# An antibody Fv against a bacterial KTSC domain

Let's begin with the surface our antibody covers, a patch of strands and adjoining loops on a bacterial KTSC domain-containing protein. The early part of the chain supplies acidic side chains, the tail supplies basic ones, and among them lie exposed nonpolar groups.

The target: MEQYANLNGHSGVMRYEISEDAIEIIFNDRSTYLYNAEKPGVKAVAEMQRLARIGMGLETYIQRHVRSDYFRKIR

The starting Fv: VH: EVQLVQSGAEVKKPGESLKISCKGSGYTLTYVAFGWVRQMPGKGLEWMGDIYLRFKMKYYSEKFKVQVTISADKSISTAYLQWSSLKASDTAMYYCARDVRKRGNALDYWGQGTLVTVSS VL: DIVMTQTPLSLSVTPGQPASISCRSSQSLLDDGGKNYLHWYLQKPGQSPQLLIYEASNRFEGVPDRFSGSGSGTDFTLKISRVEAEDVGVYYCMQSLQLPLTFGQGTKVEIK

Here is the predicted structure of the unmutated complex.
Amino acid sequence: MEQYANLNGHSGVMRYEISEDAIEIIFNDRSTYLYNAEKPGVKAVAEMQRLARIGMGLETYIQRHVRSDYFRKIR
Amino acid sequence: EVQLVQSGAEVKKPGESLKISCKGSGYTLTYVAFGWVRQMPGKGLEWMGDIYLRFKMKYYSEKFKVQVTISADKSISTAYLQWSSLKASDTAMYYCARDVRKRGNALDYWGQGTLVTVSS
Amino acid sequence: DIVMTQTPLSLSVTPGQPASISCRSSQSLLDDGGKNYLHWYLQKPGQSPQLLIYEASNRFEGVPDRFSGSGSGTDFTLKISRVEAEDVGVYYCMQSLQLPLTFGQGTKVEIK
């Protein structure tokens, strides 16, 4: 699990873990979601992985382009 | 036809190691989780954990995460449940079942079960 | 963890009569997309569990239409319109909204 840099300072994303074609995200309310190439899809996951590493824009991207299209809710 | 075939019954002594298997066939889904469910004699069902063969992420019930190891070999579509040191309290039926998103992550197909008996 | 509570724990039914089993969850199983992550299973004597109903109300393939599921949120019901001898066994509800997956205690259905 990597700490999200939160360069904007206003994101609810706390931590993430990137794997081959997936990303797991922990939000500040402890909710945890798994996203992969099936949901929301290859392009969306690649962008989420990129934004997670940057530390800016990840939550906004999810809200605008992914919404509730997660693969699995972990917690 | 979807099938989950488990390894055969085991009779063991306390302290011995054990690895049981579950092989899936009859489907082409990429993101299948193989879950393990314990049923102690005369008791209900307990989910132990699962593993995704595709990206090797695995999740444990807190109760079981130090007691067993879940692993997989995706080249032969097989998941494993493993103990390093069995206890008499591990005597139970162990089911594998698959978890697919299209049915709301229901456990839609189940293996036949592997009876593990641990006694001195 | 989400706690699943079944009632009754045991049910003795005259053949041909209806049966009803209740399942209650400690938190809502309804997601933002309007799906309920609640499933029903039957374990016949000496057999593996088998899926009956998924997502509260959808019958799995091969399940007779005398089985129906209803409910939403925290309260769910499995109904058997006319119990047959082959319906004997233990019925479980299970939630898949989040990990760990959790089952109800089971309801044993017997023929009287």

Every structure here is predicted, and every effect on binding is a model's judgment of the interface, with nothing measured. Numbering runs sequentially along each chain. Binder residues carry VH or VL, and all others are the target's.

At the outset, the target's Arg72 forms salt bridges with VH Asp50 and VH Asp99, while Phe71 lies against VH Tyr31, VH Tyr52 and VH Arg101. CDR-L3 meets the tail. Each variant is built on the running best, initially this design, and compared with it.

## VH R54Y + VL Q98E

VH Arg54, in CDR-H2, forms a salt bridge with Asp21, and VL Gln98, in CDR-L3, rests on Arg75. With tyrosine and glutamate in their places, predicted affinity is about the same, so we keep the starting design.

The tyrosine finds no lasting partner, and the glutamate stays against Arg75. VH Tyr31 loses its hydrogen bond to Asp21, while the VH Phe55 backbone gains one to Ser19. Gains and losses may cancel.

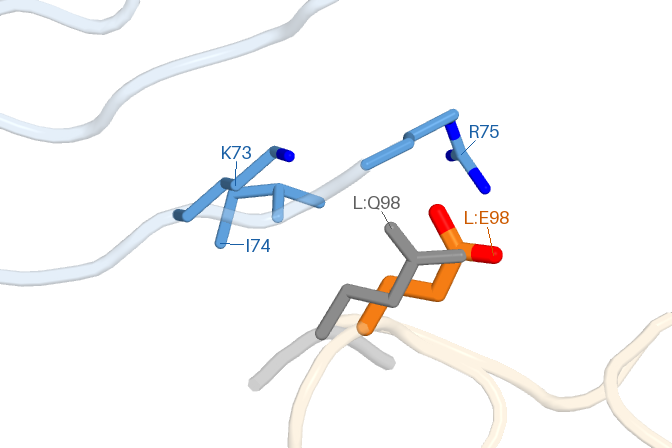
VL Q98E beside Lys73, Ile74 and Arg75, with the old side chain gray, the new one orange and target residues blue. Dashes in these pictures mark polar contacts in a single prediction; the description keeps to bonds found in a majority of the models.

## VH Y52E

VH Tyr52, in CDR-H2, lies against Phe71 and Arg72 and hydrogen-bonds to the arginine. Glutamate here is computed to be unfavorable.

The model can no longer place the antibody reliably, so we have no new contacts to read. Presumably a complementary charge cannot replace the ring's packing.

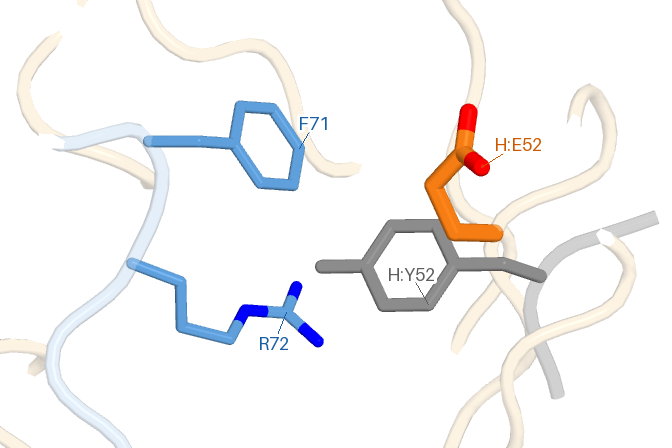
VH Y52E with the target's Phe71 and Arg72.

## VH Y52I + VL L99W

Now isoleucine replaces that tyrosine, and tryptophan replaces VL Leu99, which touches Arg72 and Ile74 and pairs backbone to backbone with Ile74. The variant scores below the running best.

Its binding geometry is uncertain. Either the lost ring or the added bulk in CDR-L3 could be responsible.

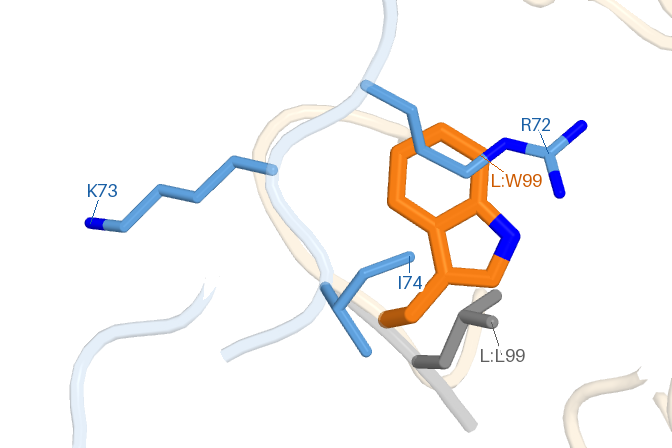
VL L99W with the target's Arg72, Lys73 and Ile74.

## VH Y31L + VH Y59K

VH Tyr31, in CDR-H1, hydrogen-bonds to Asp21 and touches Asn36, Glu38 and Phe71. VH Tyr59, in CDR-H2, hydrogen-bonds to Glu24 and leans on Ile74. Make them leucine and lysine, and predicted affinity falls.

No dependable arrangement emerges here either. Tyrosine offers a flat surface and a hydroxyl together, a combination that probably matters at one or both sites.

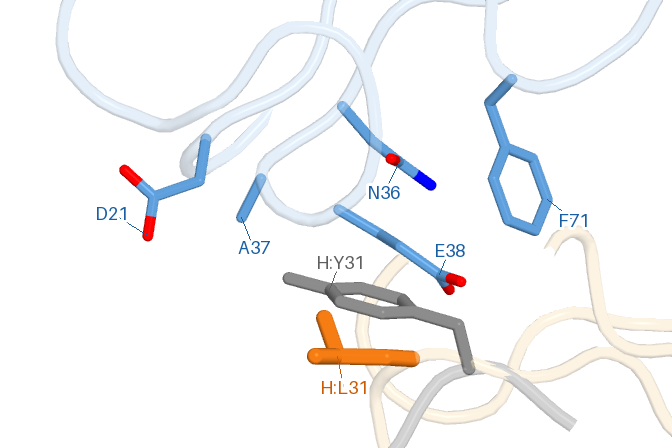
VH Y31L among the target's Asp21, Asn36, Glu38 and Phe71.

## VH N105H

VH Asn105, in CDR-H3, has no consistent contact with the target. When it becomes histidine, the modelled interface improves, and we have a new running best.

The histidine lies against Phe71 and Arg72 and hydrogen-bonds to the Phe71 backbone. VH Arg101 gives up its own bond to that backbone and gains a salt bridge with Glu38. A polar ring seems to reach surface that the smaller amide leaves unused.

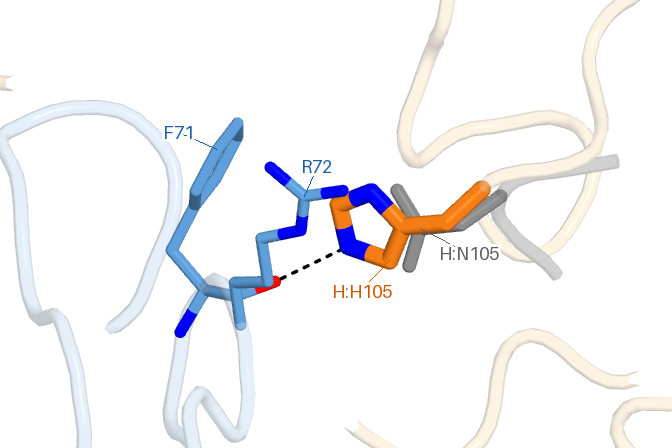
VH N105H with the target's Phe71 and Arg72.

## VL Q98E + VL L99V

VL Gln98, which only grazes Lys73, Ile74 and Arg75, becomes glutamate. VL Leu99, against Arg72 and Ile74, becomes valine. This variant is more likely to bind, by the model, and both substitutions carry forward.

Valine lets go of Arg72 but keeps the packing and backbone bond with Ile74. The glutamate remains peripheral, and the VH Phe55 backbone gains a bond to Ser19. Negative charge may suit the basic tail, and valine favors an extended backbone, but we cannot credit either alone.

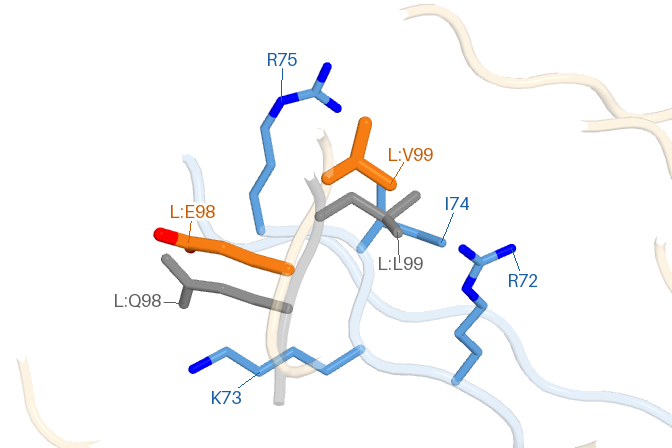
VL Q98E + VL L99V along the target's Arg72, Lys73, Ile74 and Arg75.

## VL E98W

Next, tryptophan replaces VL Glu98, which just brushes the tail. Predicted affinity falls sharply.

Yet the ring does lie against Lys73 and Arg75. Elsewhere, VH Arg101 trades its Glu38 salt bridge for bonds to the Tyr70 and Phe71 backbone, VH Arg54 gains a salt bridge with Glu20, and VH Phe55 loses its Ser19 bond. So large a ring may shift how the whole antibody sits.

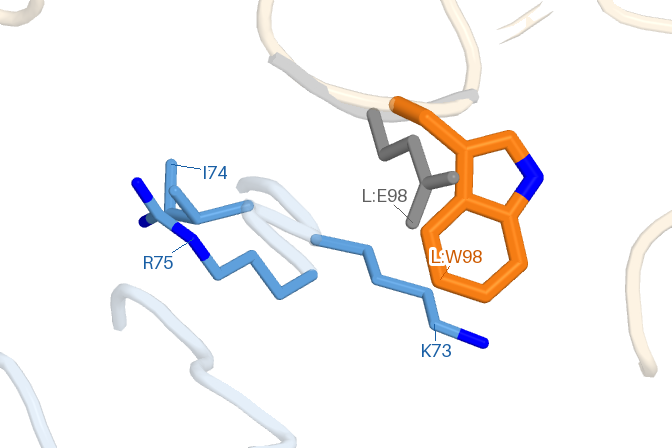
VL E98W with the target's Lys73, Ile74 and Arg75.

## VL Y37K

VL Tyr37, in CDR-L1, makes only glancing contact with Tyr70. Lysine here is computed to be favorable and joins the running best.

The lysine itself has no persistent target contact, but VL Asp32 now rests against Tyr70 and hydrogen-bonds to it. The benefit looks indirect: removing the ring may let the loop settle closer.

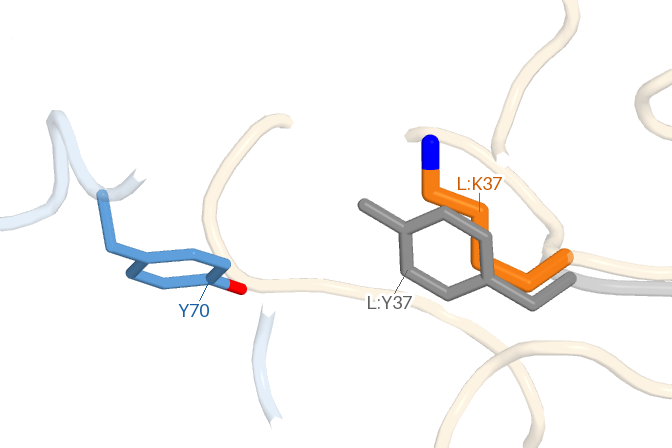
VL Y37K with the target's Tyr70.

## VL E98Y

We return to VL Glu98, still skimming Lys73, Ile74 and Arg75, and put in tyrosine. The modelled interface deteriorates.

Like tryptophan, tyrosine lies against Lys73 and Arg75, and this time VH Arg101 loses its packing against Glu38. An aromatic ring in place of the acid apparently costs more than its contacts return.

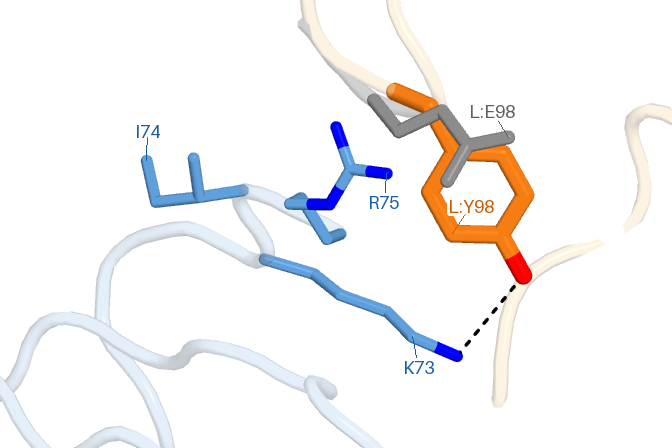
VL E98Y with the target's Lys73, Ile74 and Arg75.

## VH M57F + VH D99L

Phenylalanine replaces VH Met57, which touches Glu17, Glu24 and Leu34 from CDR-H2. Leucine replaces VH Asp99, the CDR-H3 salt-bridge partner of Arg72. Predicted affinity rises, and both are kept.

Phenylalanine retains the methionine's partners and adds Ser19. Leucine lies against Arg72, which still has VH Asp50 to balance its charge. The ring may cover the strands better, or the lost aspartate may have been costly to bury. This pair cannot tell us which.

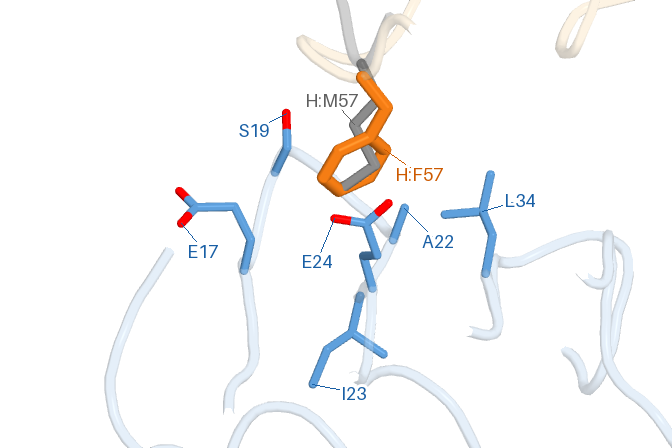
VH M57F with the target's Glu17, Ser19, Glu24 and Leu34.

## VH Y52G + VL D32G

VH Tyr52 now touches Leu34 and Phe71 and still hydrogen-bonds to Arg72, while VL Asp32, in CDR-L1, bonds to Tyr70. With glycine at both, the design is less likely to bind, by the model.

VH Gly52 loses hold of the target, though VL Gly32 bonds to Tyr70 through its backbone. Despite some gains at the edge, VH Leu99 comes off Arg72 and VH His105 loses its packing against Phe71. The tyrosine may therefore support its neighbors too.

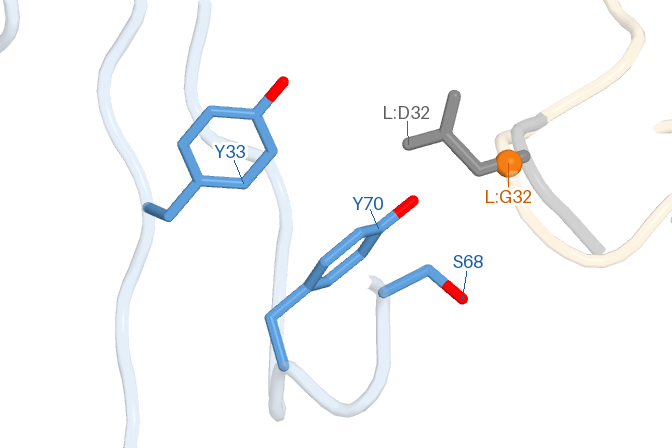
VL D32G with the target's Tyr33, Ser68 and Tyr70.

## VH Y52H + VL D32N

Take the same residues, bonded to Arg72 and Tyr70, and substitute histidine and asparagine. The variant scores far below the running best.

Histidine touches Phe71 and asparagine touches Tyr70, but neither keeps its predecessor's hydrogen bond. VH Tyr31 also loses Asp21 and Asn36. These losses seem to outweigh gains that include a salt bridge from VL Glu98 to Lys73, though the contacts don't explain why this fares worse than the glycines.

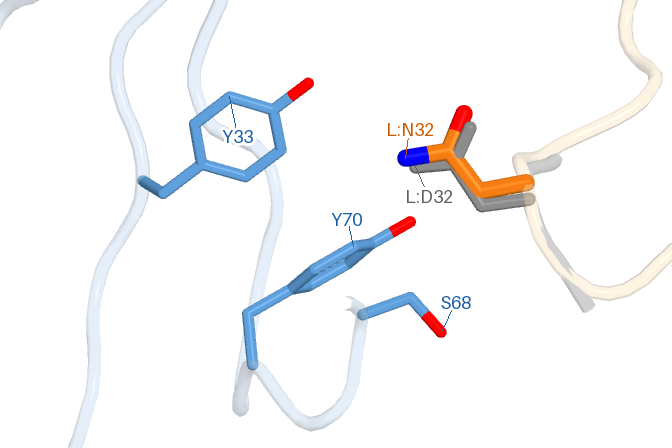
VL D32N with the target's Tyr33, Ser68 and Tyr70.

## VH Y52L + VH R101W

Here leucine replaces VH Tyr52 beside Leu34, Phe71 and Arg72. Tryptophan replaces VH Arg101 of CDR-H3, which touches Phe71 and pairs with Glu38 but sits near the positive Lys39. The combination is computed to be strongly unfavorable.

Leucine scarcely reaches Leu34 and Phe71, and VH Leu99 loses Arg72. Tryptophan keeps the arginine's packing and removes the like-charge pairing, but forfeits the salt bridge. Either substitution could account for the drop.

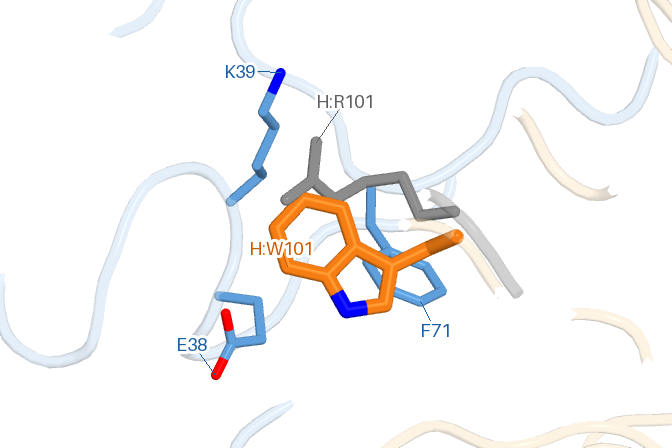
VH R101W with the target's Glu38, Lys39 and Phe71.

## VL E98I

VL Glu98, in faint contact with Ile74 and Arg75, becomes isoleucine. Predicted affinity is essentially unchanged, and glutamate stays.

Isoleucine lies against Lys73, Ile74 and Arg75, perhaps making up for the lost charge. An acid is evidently optional, which suggests that the aromatics suffer from their size or shape.

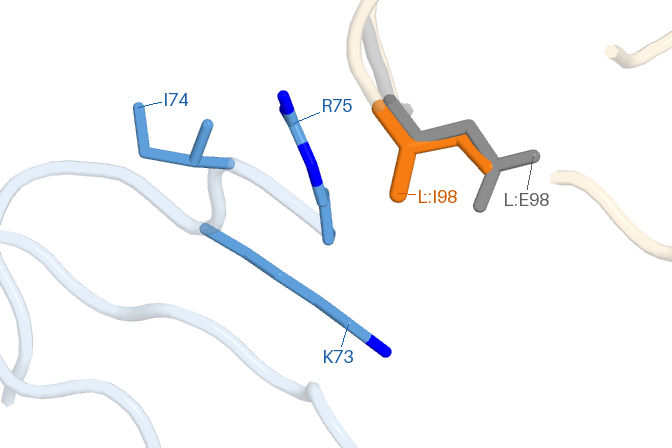
VL E98I with the target's Lys73, Ile74 and Arg75.

## VH L99I + VL V99T

VH Leu99, against Arg72, becomes isoleucine, and VL Val99, against Ile74, becomes threonine. The variant scores about level with the running best and is not carried forward.

Isoleucine slips away from Arg72. Threonine keeps valine's contacts and adds a side-chain hydrogen bond to the Ile74 backbone. The effects may offset each other, or both may be small.

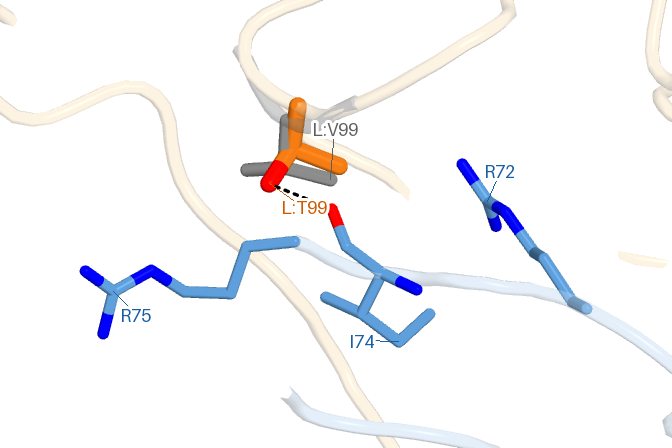
VL V99T with the target's Arg72, Ile74 and Arg75.

## VH Y52Q + VH K56N

Glutamine replaces VH Tyr52 at Leu34, Phe71 and Arg72. Asparagine replaces VH Lys56 of CDR-H2, which has a salt bridge to Glu17 and a backbone bond to Ser19. The modelled interface deteriorates, so the running best stands.

Glutamine keeps only Leu34, asparagine disengages, and VH Leu99 loses Arg72. A new salt bridge from VH Arg54 to Glu20 apparently cannot compensate.

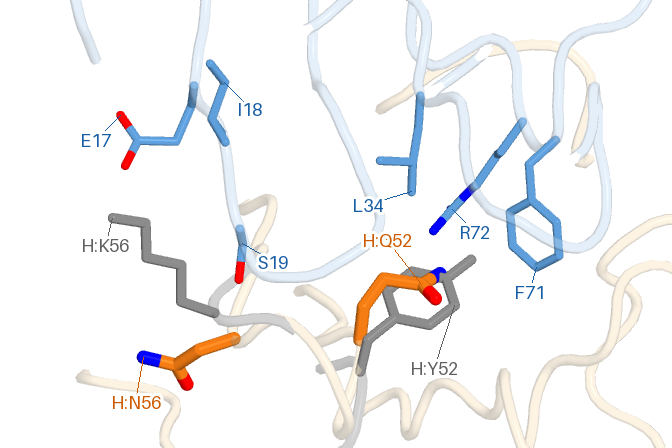
VH Y52Q + VH K56N with the target's Glu17, Ser19, Leu34, Phe71 and Arg72.

## VH M57F + D99L + N105H with VL Y37K + Q98E + L99V

Together, these substitutions give the overall best design. Its predicted affinity is far above that of the start, and the model is confident of its interface.

Its sequence: VH: EVQLVQSGAEVKKPGESLKISCKGSGYTLTYVAFGWVRQMPGKGLEWMGDIYLRFKFKYYSEKFKVQVTISADKSISTAYLQWSSLKASDTAMYYCARLVRKRGHALDYWGQGTLVTVSS VL: DIVMTQTPLSLSVTPGQPASISCRSSQSLLDDGGKNKLHWYLQKPGQSPQLLIYEASNRFEGVPDRFSGSGSGTDFTLKISRVEAEDVGVYYCMQSLEVPLTFGQGTKVEIK

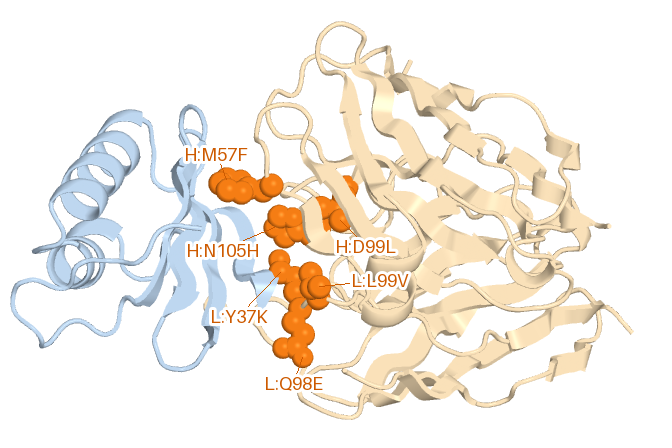
The whole final complex, with the target pale blue, the binder pale orange and side chains that differ from the start as orange spheres.

So what does this target want? At the center, the predictions favor enclosing Phe71 and Arg72, with tyrosine at VH 52, histidine at VH 105 and an acid at VH 50. VH 99 can then be nonpolar.

Over the acidic stretch, they favor rings mixed with positive charges. VH Tyr31 and VH Tyr59 both pack and hydrogen-bond, VH Phe55 and VH Phe57 cover the surface, and VH Arg54, VH Lys56 and VH Arg101 pair with Asp21, Glu17 and Glu38. On the other side, they favor a compact residue at VL 99, backbone-bonded to Ile74, and lysine at VL 37, with VL Asp32 engaging Tyr70.

The predictions argue against aromatics at VL 98, even though these add contact, and against giving up VH Tyr31 and VH Tyr59 together. Most consistently, they favor leaving VH Tyr52 alone. Only the glutamate substitution tests it in isolation, but every variant that replaces it scores below the running best.